Side-chain swaps in a minibinder against a Tdi1 domain protein

The starting design is a 67-residue minibinder that lays two helices and an N-terminal loop against the T6SS immunity protein Tdi1 domain-containing protein from Fodinicola feengrottensis. Every structure and binding verdict here comes from computation, not experiment.

Starting design: QTLFQNLTPEERRVFMKFLNEMFRAYRELRRALENGESADSIEFDLERLFEELQEFLDEIARRRARQ

Target: MGRVDLTKVFPAEVLARALEAWAWVGIGDREPLFTSLFGDVFFRADDGIWVLDILEGTFSLGWDSAAALKAEVDTPEGADRYLLAGLAMAAYEAGIVLGHDEVYGFRVSPVLGGGFDVDNLEAVSLEVLLDFLGQIHEQLHDLPPGTRISGITIKP

Predicted starting complex, target first:
Amino acid sequence: MGRVDLTKVFPAEVLARALEAWAWVGIGDREPLFTSLFGDVFFRADDGIWVLDILEGTFSLGWDSAAALKAEVDTPEGADRYLLAGLAMAAYEAGIVLGHDEVYGFRVSPVLGGGFDVDNLEAVSLEVLLDFLGQIHEQLHDLPPGTRISGITIKP
Amino acid sequence: QTLFQNLTPEERRVFMKFLNEMFRAYRELRRALENGESADSIEFDLERLFEELQEFLDEIARRRARQ
């Protein structure tokens, strides 16, 4: 049985384009390293490893070092929690093949009630997924209570 | 921390439907543009979805202002 890699590395220019819509979270000059198979992006910084959670639309320090990250995701529980290893294995077994530029997208976001199951997955372009979600989360993350929403727009 | 946290379960279902339809239209738009194909009907559908979502969000806002 072949090894299932739980992360992907994309060309720097692909990640730079995909992350343009996420500048508002304050990525700064942190260096993208790799993604989960589901499009979460991991960054190196002086203070450790930062994670862009694209479903929640959050950007936060996850670990004090690359070694700490590795130690955690080398456990079955850590791999499942942070890289969705169980779902990734199920997708692989179901034959959902990712192209070099693709990740697994959720047909219905788990944040909005979608399930963590293979029937809720499809292969999607990393760049398209991150661009879309970045634009959506930017428009929704800081709306004051009771504020009239002036419109949602998505531009390629 | 956002609009999502303040929606009722019913409102979340409707919002989810809009986001899913918008994402599918956006994927097709990006694919059409990358392939040099016409995107006019896709752009029209996306504009209509934005308008419908805006109307839905405006209704929620009006309801909350009265309560």

The binder's first helix covers a hydrophobic surface that includes target Leu112, Phe132 and Leu140, while its Arg27 and Arg30 pair with nearby acidic residues. The second helix follows the target's C-terminal loop from Ile149 to Ile154. Each step starts from the best design so far and is compared with it, and swaps carry forward only where noted.

1. F4M with L53I ranks lower. In the binder's loop, Met4 keeps target Leu112 but loses Val111, while Ile53 in the second helix meets target Ile152 as leucine does. The missing ring is a plausible cause, though it is not tested alone.

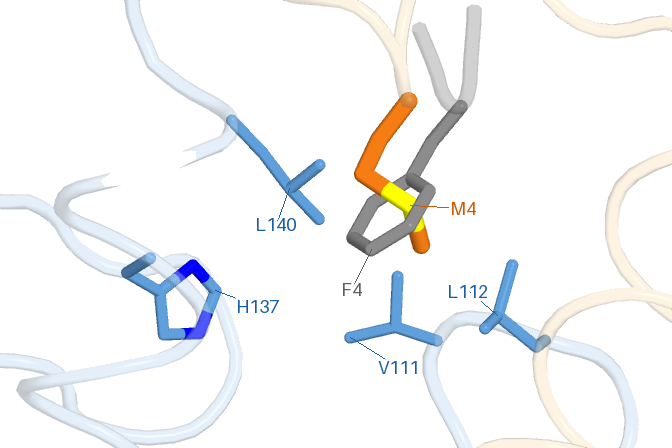
F4M beside target Val111 and Leu112, with the old side chain gray, the new one orange and target residues blue. Here and below, any dashes link polar atoms that lie close in one sampled model; some don't hold up in repeat predictions, and the text doesn't count them.

2. F50E is predicted to bind much more tightly, and it is kept. Phenylalanine in the second helix rests against target Thr153 and Ile154. Glutamate lies along target Ile152 and Thr153 and hydrogen-bonds to the Ile154 backbone. An extended loop leaves backbone groups available, which probably explains why a polar partner suits this spot.

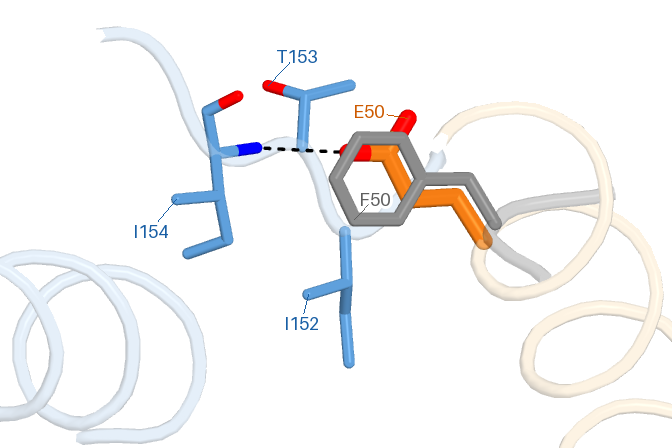
F50E with target Ile152, Thr153 and Ile154.

3. L29K with R30T ranks far lower. The swaps replace a first-helix leucine touching target Pro156 and an arginine forming salt bridges to target Glu127 and Asp131. The variant cannot be placed reliably, so lost charge pairing is only a likely explanation.

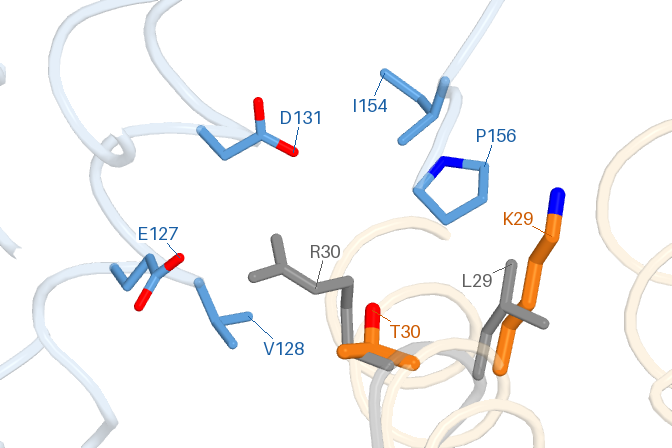
L29K and R30T near target Glu127, Asp131 and Pro156.

4. F23H is expected to reduce affinity. Binder Phe23, midway along the first helix, nestles among target Val124, Leu129 and Phe132, whereas histidine reaches only Phe132. A smaller, more polar ring seems a poor match for this greasy patch.

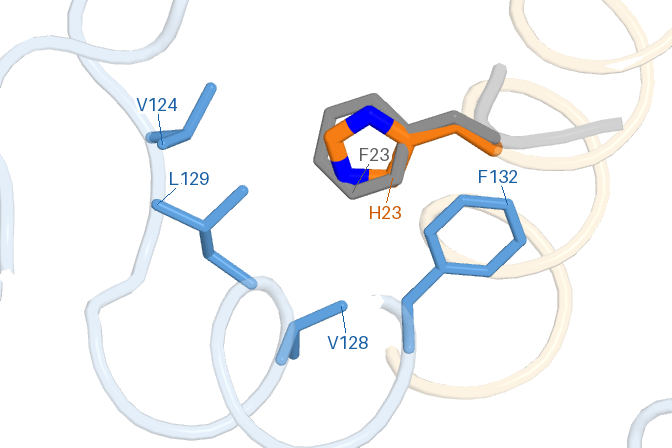
F23H among target Val124, Leu129 and Phe132.

5. For L19F with R27S, the predicted effect is strongly negative. The larger ring at binder position 19 trades target Ile136 for Phe132 and Leu133. Serine gives up arginine's salt bridge to target Glu122 and its contact with Val124. Either change could be costly.

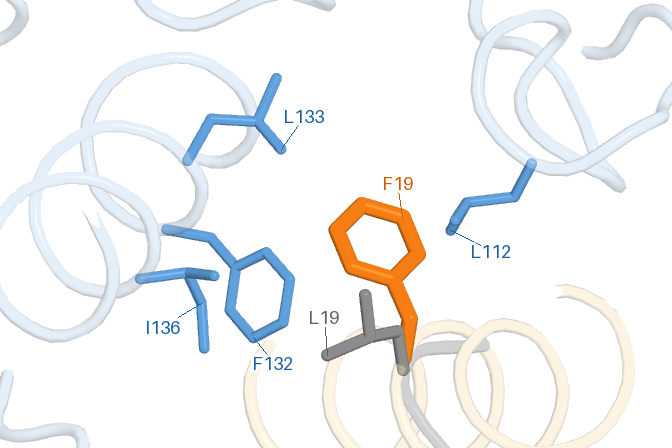
L19F with target Phe132, Leu133 and Ile136.

6. L3F with R13A is expected to enhance affinity, and both carry forward. Binder Leu3 only grazes the target, while Phe3 settles against target Leu140 and Ile149. Position 13 has no lasting contact either way, so extra burial by the ring is the visible candidate, although alanine could also help the helix.

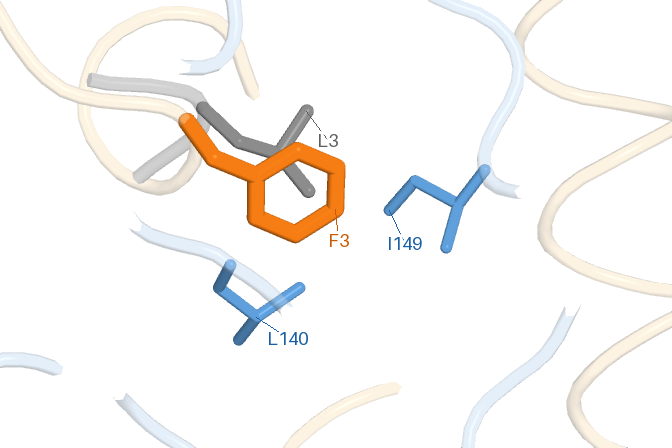
L3F beside target Leu140 and Ile149.

7. F23H with Y26F is expected to give a much weaker binder. Histidine again retains only target Phe132. Binder Phe26 keeps most of tyrosine's contacts but, lacking the hydroxyl, makes no hydrogen bonds to target Asp131 or the Lys155 backbone. The larger drop than in step 4 suggests these bonds matter, though the backgrounds differ.

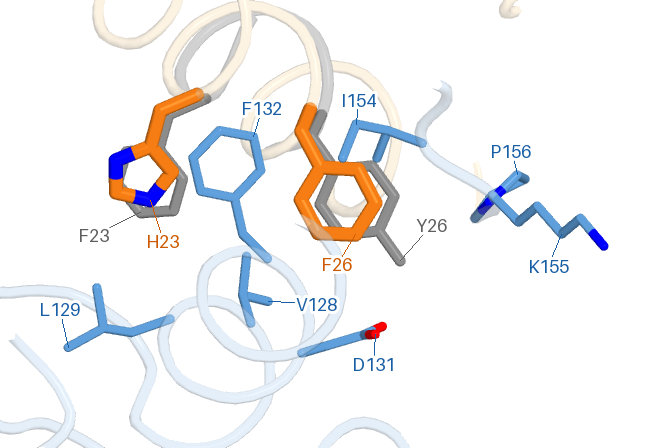
F23H and Y26F with target Asp131, Phe132 and Lys155.

8. F23M with Q54A is predicted to bind more weakly. Methionine holds target Leu129 and Phe132 but misses Val124 and Val128. In the second helix, alanine cannot make glutamine's hydrogen bonds to the backbone of target Ile149 and Gly151. Both losses may contribute.

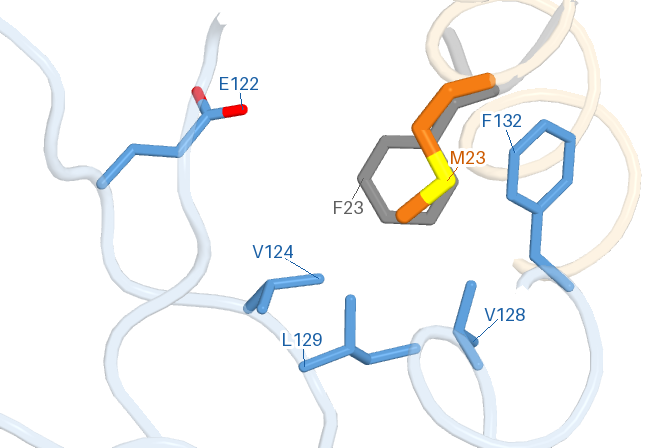
F23M among target Val124, Val128, Leu129 and Phe132.

9. F15L with M22F ranks much lower. Binder Leu15 reaches target Leu112 but no longer Leu140, and Phe22 meets target Phe132 just as methionine does. Neighbouring binder Phe23 also loses target Val128, so moving bulk along the first helix may disturb its fit.

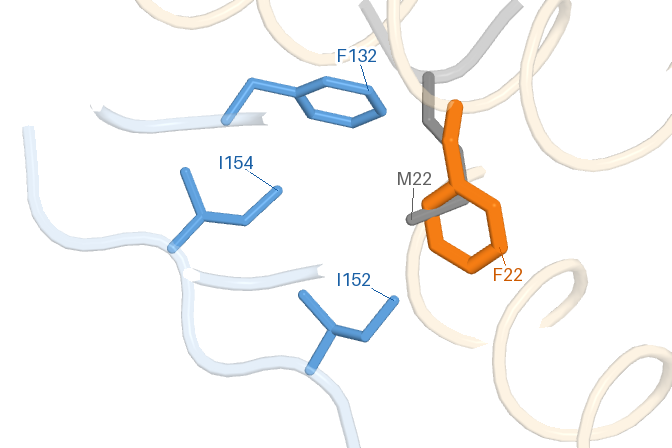
M22F near target Phe132, Ile152 and Ile154.

10. E50N with A61Q is expected to reduce affinity sharply. Asparagine bonds to the backbone of target Ile152 instead of Ile154, and binder Tyr26 loses its hold on target Lys155. Binder Gln61 adds a hydrogen bond to the target Gly146 backbone. The shorter side chain at 50 may leave the target's tail less well held.

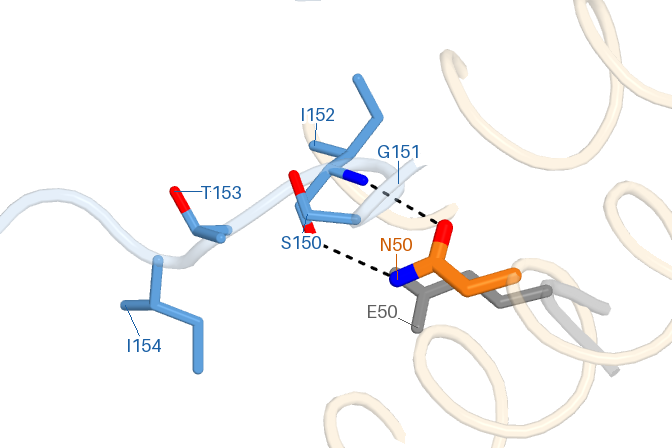
E50N along target Ser150 to Ile154.

11. L33Q with L53I ranks about the same, and neither is kept. Binder position 33 still touches target Pro156, and 53 still touches target Ile152. Both sites appear tolerant, which points toward F4M as the trouble in step 1.

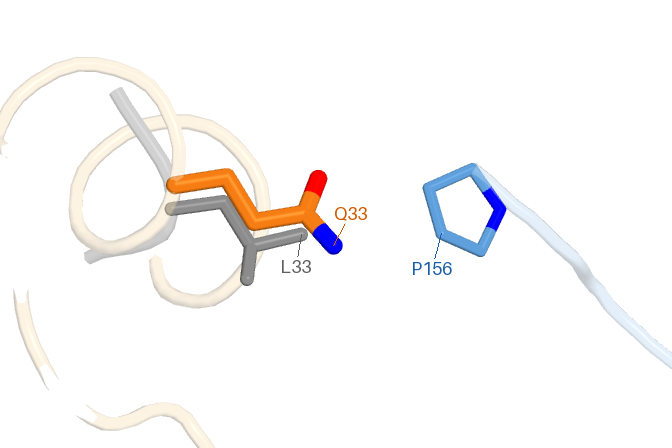
L33Q beside target Pro156.

12. D58N leaves predicted affinity essentially unchanged and is set aside. Binder Asp58, in the second helix, has no stable partner here, and asparagine merely brushes target Arg148 and Ile149, so there seems little to gain or lose.

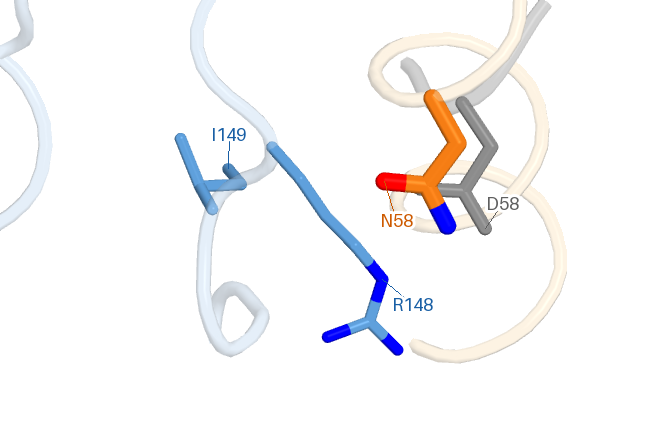
D58N near target Arg148 and Ile149.

13. L19I with F23K is predicted to bind far more weakly. Isoleucine shifts from target Ile136 to Leu112 and Phe132. Lysine hydrogen-bonds to the backbone of target Phe106 and Arg107 but abandons Val124, Val128 and Leu129. Those polar bonds probably cannot repay the lost hydrophobic burial.

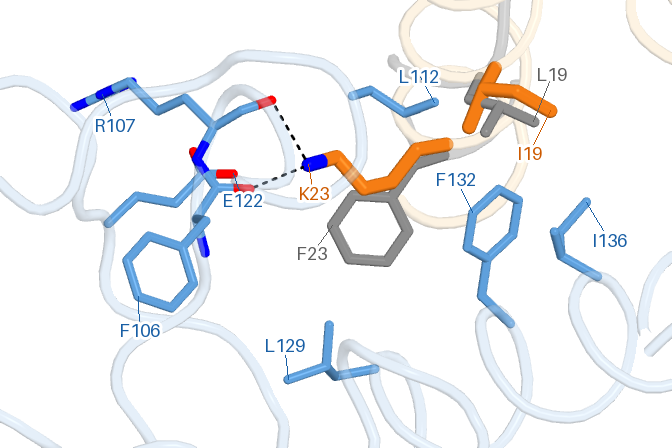
L19I and F23K with target Phe106, Arg107, Phe132 and Ile136.

14. With N20V and Q54V the predicted effect is positive, so both stay. Binder Val20, like asparagine, only skims the target loop around Arg107. Binder Val54 exchanges backbone hydrogen bonds for close contact with target Gly151 and Ile152. Valine may supply a fit that alanine lacks in step 8, but neither swap is isolated.

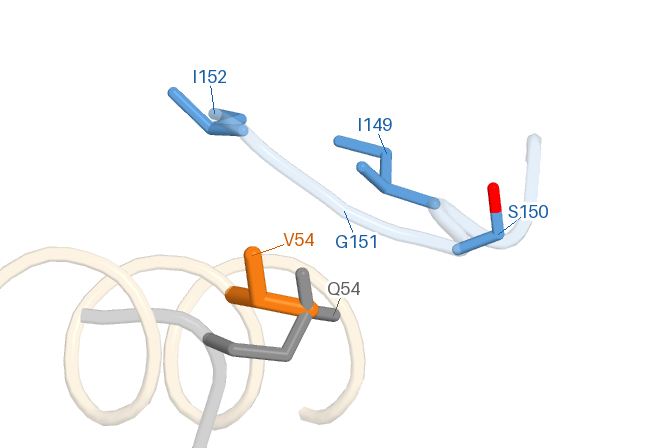
Q54V along target Ile149 to Ile152.

15. F23Y with R30H ranks far lower. Tyrosine loses target Val124 and Val128, perhaps because its hydroxyl needs accommodating. Histidine keeps target Val128 but loses Pro156 and the salt bridges to Glu127 and Asp131. As in step 3, a large drop accompanies replacing binder Arg30.

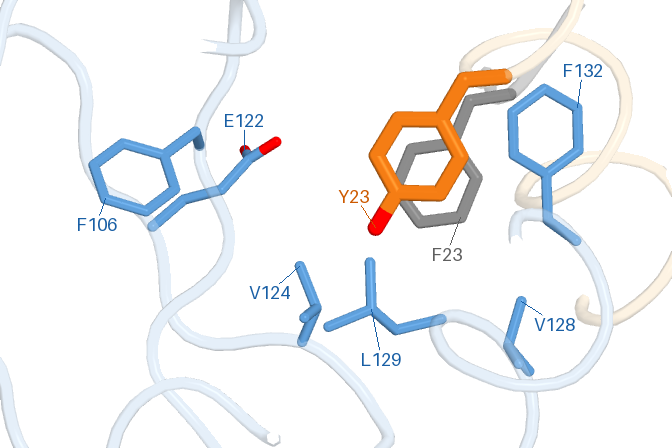
F23Y among target Val124, Val128, Leu129 and Phe132.

16. L57M with D58N is expected to make a stronger binder, and both are retained. Methionine stays against target Ile149. Binder Asp58 by now forms a salt bridge with target Arg148; asparagine gives that up, still touches the arginine and bonds to the target Ile149 backbone. Farther off, binder Thr2 gains a hydrogen bond to target Glu56, and binder Phe4 gains target Ile136 and Leu140. Since D58N is neutral in step 12, the benefit could reflect methionine, the pairing or the changed background.

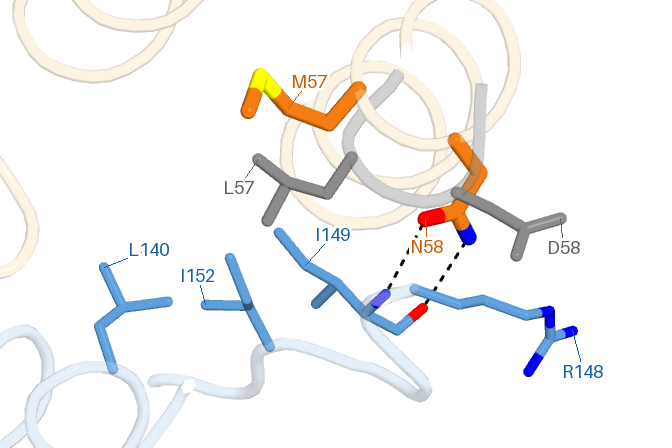
L57M and D58N with target Leu140, Arg148 and Ile149.

17. F3K with R12K has a strongly negative predicted effect. Binder Lys3 keeps target Leu140 but trades Leu143 for His141. Binder Lys12 loses arginine's bond to the target Val111 backbone and hardly reaches Leu112. Hydrogen bonds from binder Thr2 and Gln5 to target Glu56 also vanish, suggesting a loosened N-terminal loop.

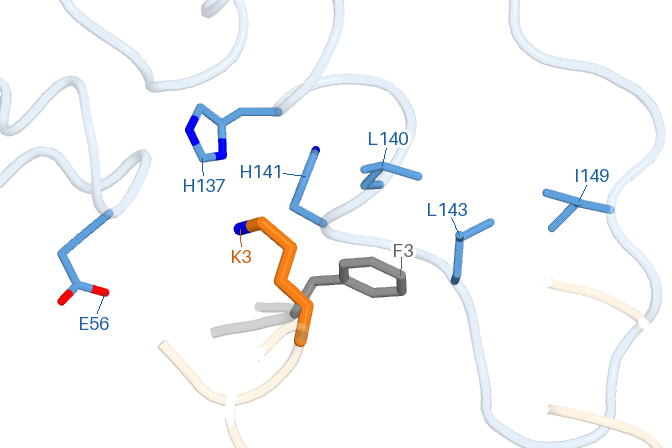
F3K near target Leu140, His141 and Leu143.

18. F15Y is expected to reduce affinity greatly. Binder Phe15 spans target Leu112 and Leu140, whereas tyrosine keeps only Leu140, and the binder's loop again lets go of target Glu56. The hydroxyl is the only chemical difference, and it is probably hard to bury between these leucines.

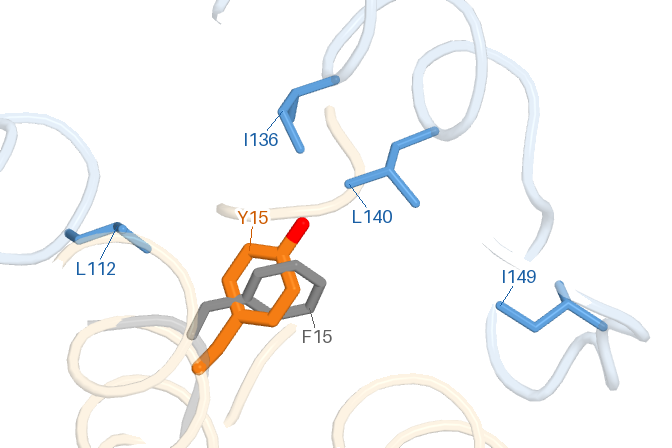
F15Y with target Leu112, Ile136 and Leu140.

19. F4I with E50D ranks lower. Isoleucine loses the ring's contacts with target Ile136 and His137. Aspartate keeps the charge but, like asparagine in step 10, bonds to the backbone of target Ile152 instead of Ile154. Reach may matter at both positions.

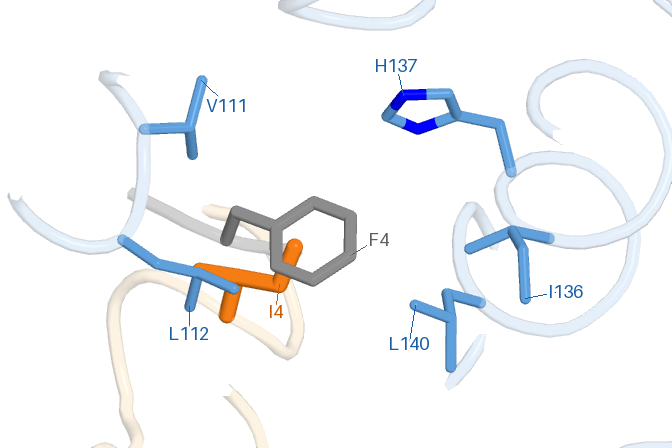
F4I among target Val111, Leu112, Ile136 and His137.

The best design overall comes from step 16 and carries L3F, R13A, N20V, F50E, Q54V, L57M and D58N. It ranks far higher than the start, and its interface is modelled with confidence.

Final design: QTFFQNLTPEERAVFMKFLVEMFRAYRELRRALENGESADSIEFDLERLEEELVEFMNEIARRRARQ

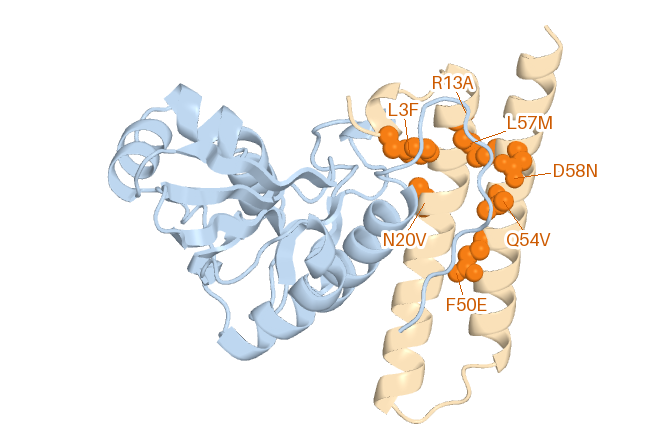
The whole final complex, with the target pale blue, the binder pale orange and side chains that differ from the start as orange spheres.

So what does this target want? Over its hydrophobic surface, the predictions favor phenylalanine at binder positions 3, 4, 15 and 23, with leucine at 19. At the acidic edge they favor binder Tyr26, Arg27 and Arg30, facing target Glu122, Glu127 and Asp131, while binder Arg12 holds the backbone of target Val111. Along the target's C-terminal loop, the clearest preference is glutamate at binder position 50, long enough to reach the target Ile154 backbone, accompanied by binder Val54, Met57 and Asn58.

The predictions disfavor polar groups at binder positions 15 and 23, shorter side chains at 50, and swaps that remove the interface arginines or the Tyr26 hydroxyl. Single swaps support the preferences for Phe15, Phe23 and Glu50; the others rest on paired swaps and are less certain.